# Shaping an antibody against BlaI

BlaI is a bacterial transcriptional regulator, known as a repressor of β-lactamase production. Our site on it combines loops, short strands and the edges of nearby helices.

The target sequence: MTPVPRIRLGKLEMAVLEHLWSVRFADAKAVHSIIGTQRGITLNTIQSTLERLHDKGLLSRGKISHAYIYVPKLQREQLMGRIIEDVMTAFSDGKSQPMLSAFVDFAARVDERNLERLERLIAARREAQEPKP

The starting antibody Fv: VH: QVKLVQSGAEVKKPGASVKVSCKASGYTITGFITAWVRQAPGQGLEWIGEINLSLGITNYAQKFQGRATMTADTSTSTVYMELSSLRSEDTAVYYCARFVDFVVGMDVWGQGTTVTVSS VL: DIQMTQSPSSLSASVGDRVTITCQASQDVHKFLNWYQQKPGKAPKLLIYYASTLQSGVPSRFSGSGSGTDYTFTISSLQPEDIATYYCQQAIYLPITFGGGTKVEIK

Every structure here is computed, and every verdict on binding rests on a prediction of the interface, with nothing measured. Numbering runs sequentially along each chain. Antibody residues carry a VH or VL label; unlabelled residues belong to BlaI. Each round tests replacements against the incumbent, the best design so far.

## Around Lys73 and Arg24

We begin in CDR-H2 with VH p.Leu55Phe, and predicted binding is essentially unchanged. The leucine rests against Lys73, and the ring reaches Val71 too. Other contacts come and go, including a lost hydrogen bond from VL Tyr50 to Asp27, so gains may offset losses. We keep the starting design.

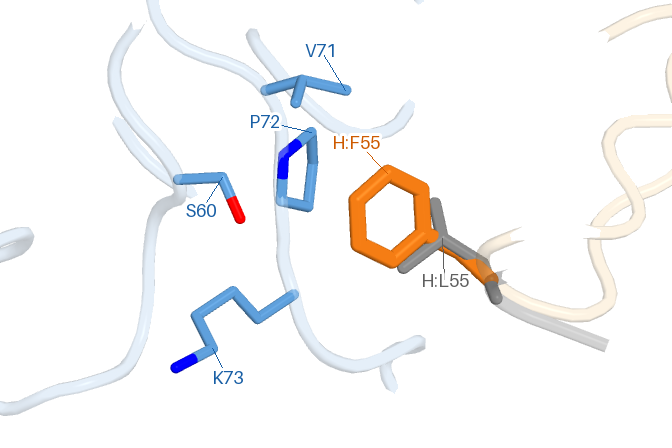
VH p.Leu55Phe beside Val71 and Lys73, with the old side chain gray, the new one orange and target residues blue. Dashes in these pictures mark polar contacts in a single prediction; the text counts only contacts that most of the models share.

At the same position, VH p.Leu55Lys is predicted to weaken binding. The model cannot place this variant reliably, but a positive charge next to Lys73 is a plausible liability. Leucine stays.

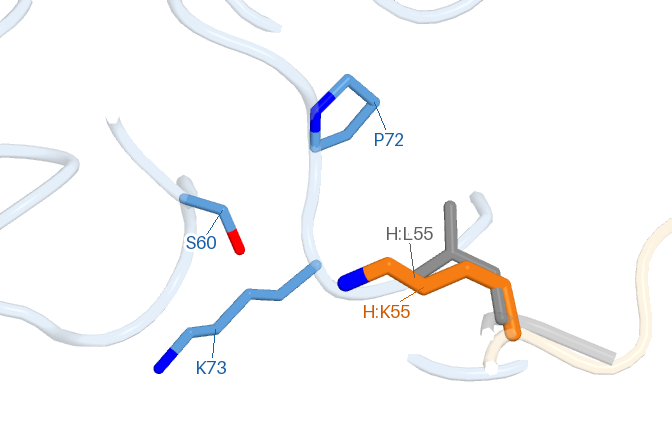
VH p.Leu55Lys near Pro72 and Lys73, overlaid on the earlier pose.

Round three pairs VH p.Phe99Arg with VL p.Tyr49His, and predicted binding is weaker. In the incumbent, VH Phe99 of CDR-H3 lies against Arg24, while the framework residue VL Tyr49 covers Ile64. Two facing arginines could repel, and histidine offers less nonpolar surface, but no dependable pose emerges and we cannot divide the blame. Both are dropped.

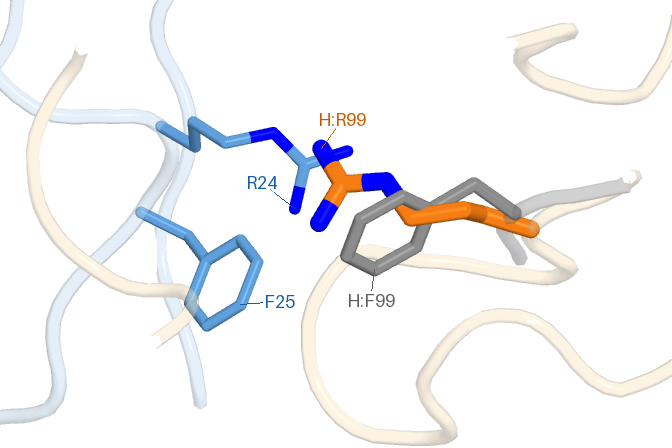
VH p.Phe99Arg near Arg24 and Phe25, overlaid on the earlier pose.

Next, VL p.Tyr49Phe/p.Leu94Pro is predicted to strengthen binding. Both positions keep their partners: Ile64 for the ring, Arg24 for the proline in CDR-L3. VL Tyr50 gains Ile69, VH Leu55 gains Leu74, and VH Val104 takes over Phe25 from VH Val103. Proline may steady the loop, though this round cannot separate the replacements. The pair enters the incumbent.

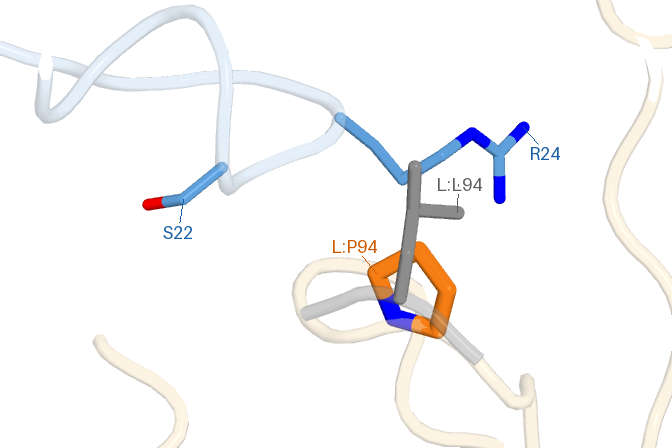
VL p.Leu94Pro beside Ser22 and Arg24.

## The CDR3 loops

With VH p.Phe102Ser and VL p.Ile92Val together, predicted binding is much weaker. VH Phe102 spans Ser60, Arg61, Gly62, Ile69 and Val71. VL Ile92 touches Val23 and forms a backbone-to-backbone hydrogen bond with Arg24. Both side chains shrink, and without a trustworthy pose we cannot say which matters. Neither is retained.

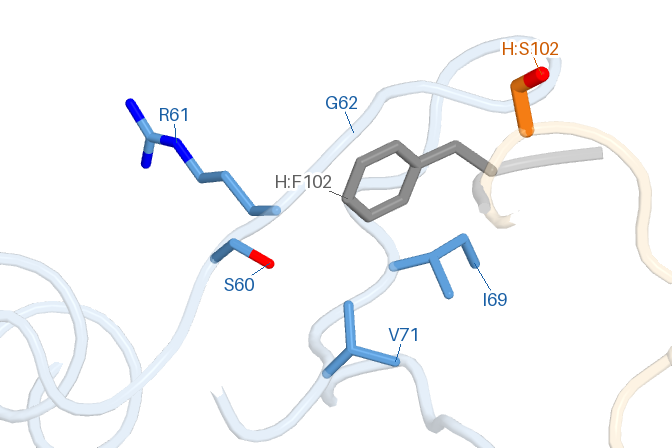
VH p.Phe102Ser with Ser60, Arg61, Gly62, Ile69 and Val71.

VL p.Tyr93Leu is predicted to diminish binding sharply. The tyrosine sits against Val23, and the variant has no reliable placement. Leucine is hydrophobic too, so the ring's shape or its hydroxyl probably matters. Tyrosine remains.

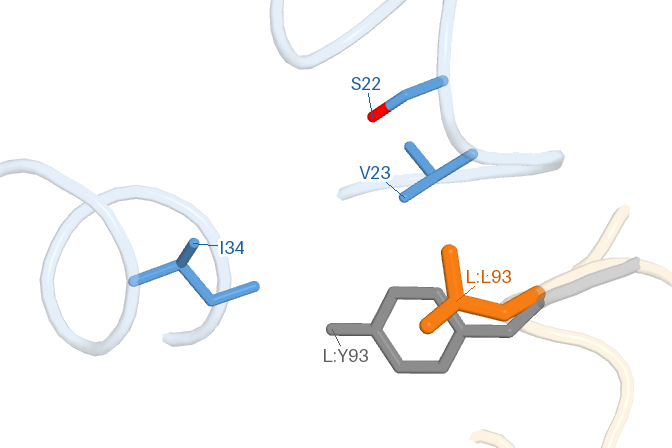
VL p.Tyr93Leu near Val23 and Ile34, overlaid on the earlier pose.

Next door, VL p.Ile92Trp also leaves predicted binding far weaker. The pose is uncertain, but an indole may be too bulky where the two backbones approach to hydrogen-bond at Arg24. We discard it.

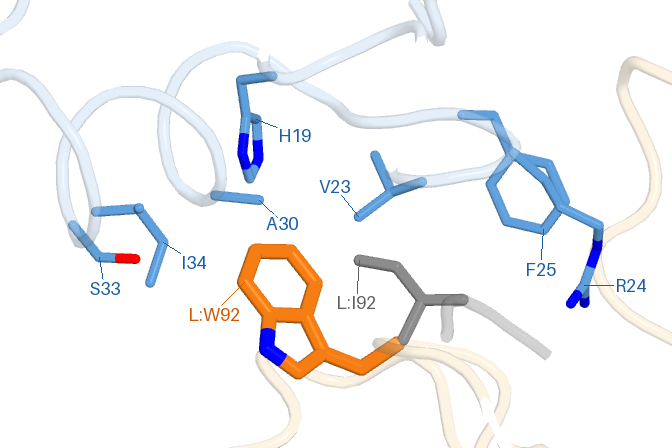
VL p.Ile92Trp among Val23, Arg24, Phe25 and Ala30.

Further along CDR-L3, VL p.Ile96Gln makes little difference to predicted binding. Isoleucine leans on Arg24, whereas glutamine only grazes it. VL Pro94 also loses that arginine, but VH Ile33 picks it up, perhaps compensating. The incumbent stands.

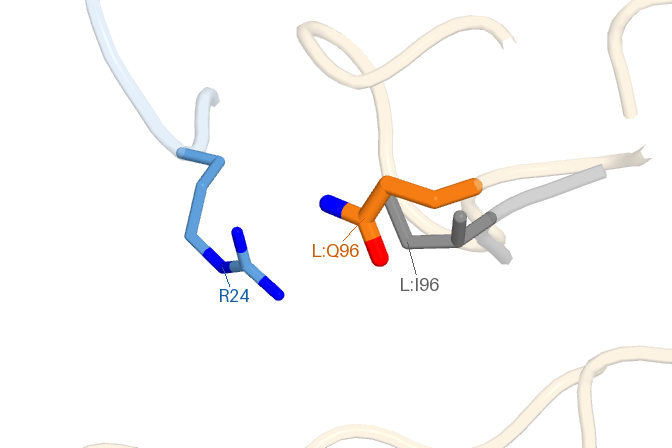
VL p.Ile96Gln beside Arg24.

## Between Phe25 and Ala30

In CDR-L1, VL p.Phe32Gln is predicted to weaken binding. The ring bridges Phe25, Ala26 and Ile69, while glutamine keeps only Phe25. This nonpolar patch seems to prefer a broad hydrophobic face to a flexible amide, and phenylalanine stays.

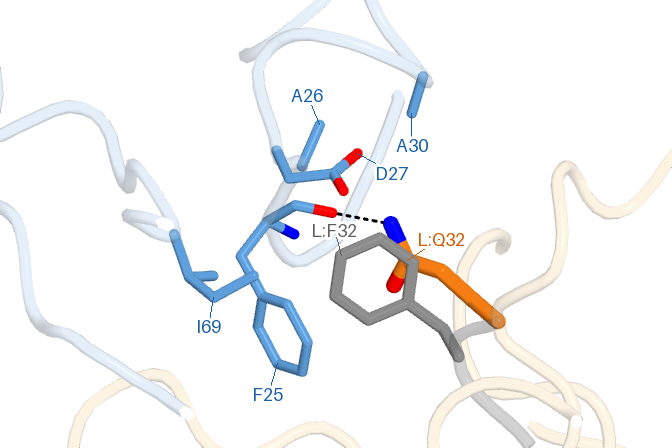
VL p.Phe32Gln with Phe25, Ala26 and Ile69.

Round ten brings VH p.Phe102Asn/p.Val104Leu, and predicted binding is weaker. Asparagine gives up the ring's contacts and merely brushes Ile64. Leucine keeps Phe25 and Ile64 and adds Ile69, which VL Tyr50 loses, so it may just displace a neighbour. Either replacement could be responsible, and both are set aside.

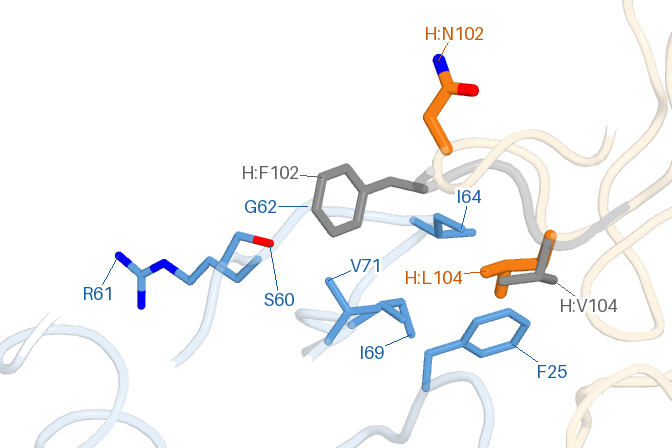
VH p.Phe102Asn/p.Val104Leu with Phe25, Gly62, Ile64 and Ile69.

Back in CDR-L3, VL p.Ile92His is predicted to boost binding. Histidine preserves the Val23 contact and the backbone bond to Arg24, then adds contact with Ala26 and a hydrogen bond to the Phe25 backbone. VL Ala91 now meets Phe25, although VH Phe102 loses Ile69 and VL His30 loses Ile34. A compact polar ring apparently satisfies a backbone group that isoleucine cannot, without tryptophan's bulk. This becomes the incumbent.

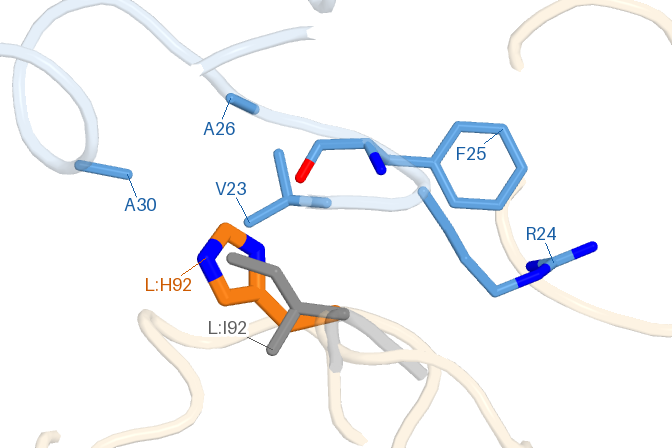
VL p.Ile92His with Val23, Arg24, Phe25 and Ala26.

Combining VH p.Glu50Gln with VL p.His30Leu gives much weaker predicted binding. VH Glu50, in CDR-H2, forms a salt bridge with Arg24, and VL His30 touches Ala30. Neutralising the salt bridge is the natural suspect, but the pose is unresolved and neither replacement is tested alone. We keep both original residues.

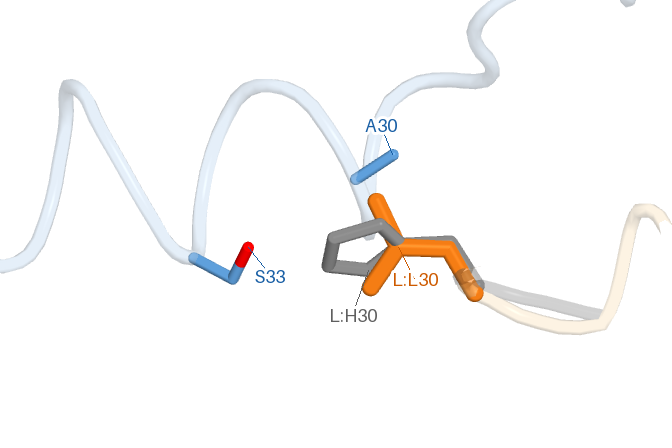
VL p.His30Leu near Ala30 and Ser33, overlaid on the earlier pose.

## CDR-H3 and the flanking contacts

Now we try VH p.Phe102Ser alone, and predicted binding is stronger. The ring by now contacts only Ser60, Arg61 and Gly62. Serine surrenders these and scarcely reaches Ile64, while VH Asp101 settles against Phe25. Perhaps the smaller residue lets the loop reseat. Round five's loss may therefore reflect VL Val92, or the different background. Serine joins the incumbent.

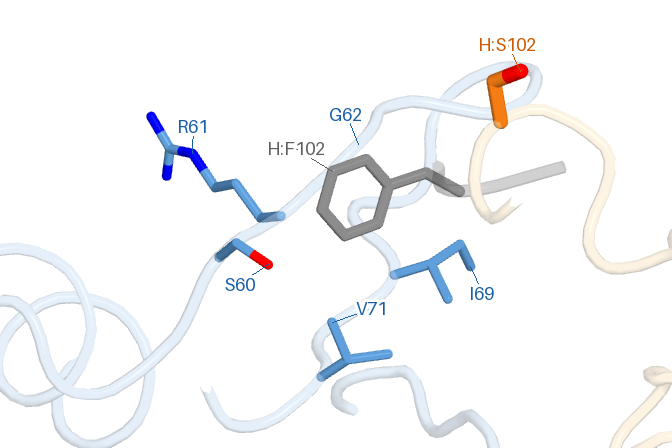
VH p.Phe102Ser with Ser60, Arg61, Gly62, Ile69 and Val71.

VH p.Phe99Tyr is predicted to diminish binding greatly. The ring still meets Arg24 and Phe25, and even gains a hydrogen bond to Arg24, while VH Asp101 loses Phe25. These contacts hardly explain so large a drop; possibly the hydroxyl crowds a snug space. Phenylalanine is retained.

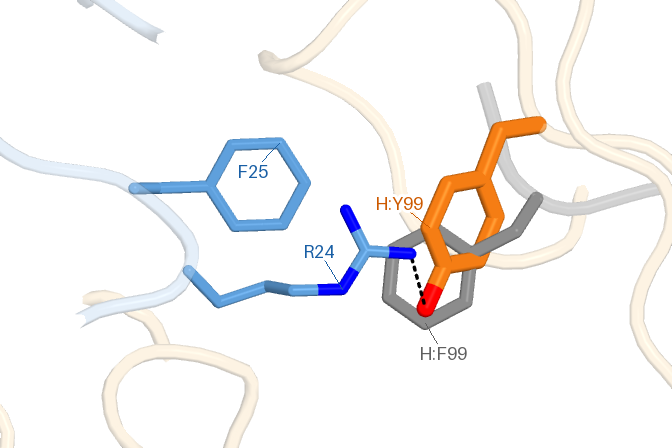
VH p.Phe99Tyr beside Arg24 and Phe25.

With the reversion VL p.Phe49Tyr, predicted binding holds steady. Either ring covers Ile64, so the hydroxyl seems unimportant. That points to VL Pro94 as the likelier source of round four's gain, although the background has changed. The incumbent keeps phenylalanine.

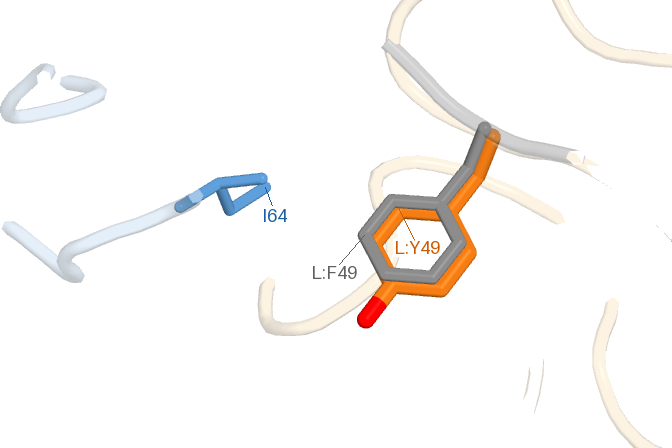
VL p.Phe49Tyr beside Ile64.

VH p.Leu55His/p.Val100Ser is predicted to weaken binding. Histidine rests on Lys73, which leucine now only skims, and VH position 100 has no lasting target contact either way. Elsewhere VL Ala91 gains a backbone hydrogen bond to Arg24, but VH Asp101 loses Phe25 and VL Tyr50 loses Ala67. An indirect shift of CDR-H3 is possible, though the two effects are inseparable. Neither is adopted.

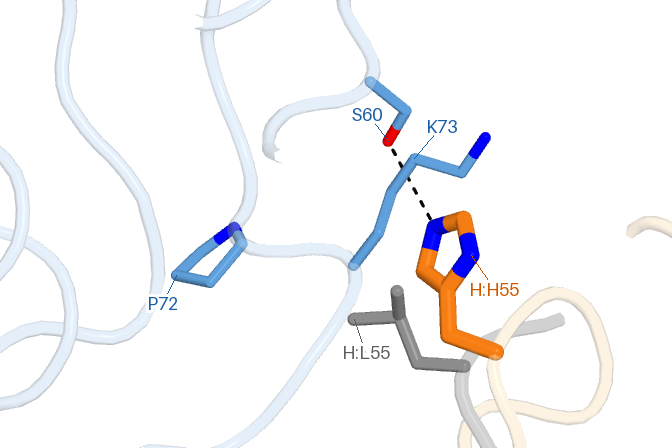
VH p.Leu55His near Pro72 and Lys73, with the earlier binder overlaid on the new pose.

## What BlaI wants from a binder

The best design carries VH p.Phe102Ser and VL p.Tyr49Phe/p.Ile92His/p.Leu94Pro. Its predicted binding is far stronger than the starting antibody's, with moderate confidence in the modelled interface.

Its sequence: VH: QVKLVQSGAEVKKPGASVKVSCKASGYTITGFITAWVRQAPGQGLEWIGEINLSLGITNYAQKFQGRATMTADTSTSTVYMELSSLRSEDTAVYYCARFVDSVVGMDVWGQGTTVTVSS VL: DIQMTQSPSSLSASVGDRVTITCQASQDVHKFLNWYQQKPGKAPKLLIFYASTLQSGVPSRFSGSGSGTDYTFTISSLQPEDIATYYCQQAHYPPITFGGGTKVEIK

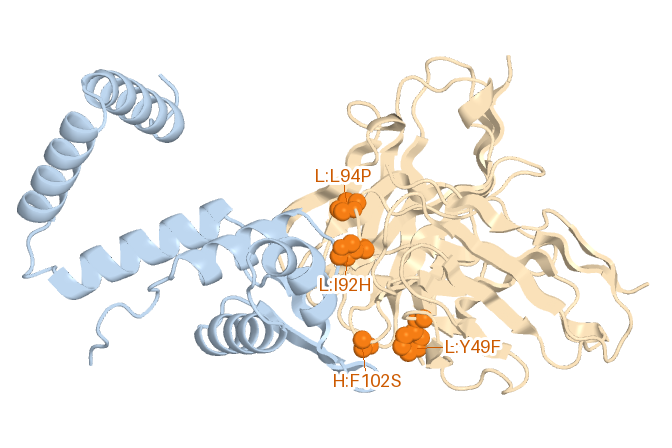
The whole final complex, with BlaI pale blue, the antibody pale orange and side chains that differ from the start as orange spheres.

The predictions favor a close fit around the loop from Val23 to Asp27. Arg24 takes a negative partner, VH Glu50, with nonpolar support from VH Phe99 and VL Pro94. The loop's backbone suits the compact, hydrogen-bonding VL His92. Aromatic rings serve well at VL 93 against Val23 and at VL 32 across Phe25 and Ile69.

On the neighbouring strands, Ile64 accepts phenylalanine or tyrosine at VL 49, while VL Tyr50 covers Ile64 and Ile69 and hydrogen-bonds to Asp27. With VL His92 present, a small serine is favored at VH 102.

The predictions argue against lysine at VH 55, tryptophan at VL 92, a hydroxyl on VH Phe99, and trading the rings at VL 32 and 93 for glutamine and leucine. Above all, they suggest that an added contact helps only when the surrounding loops can accommodate it.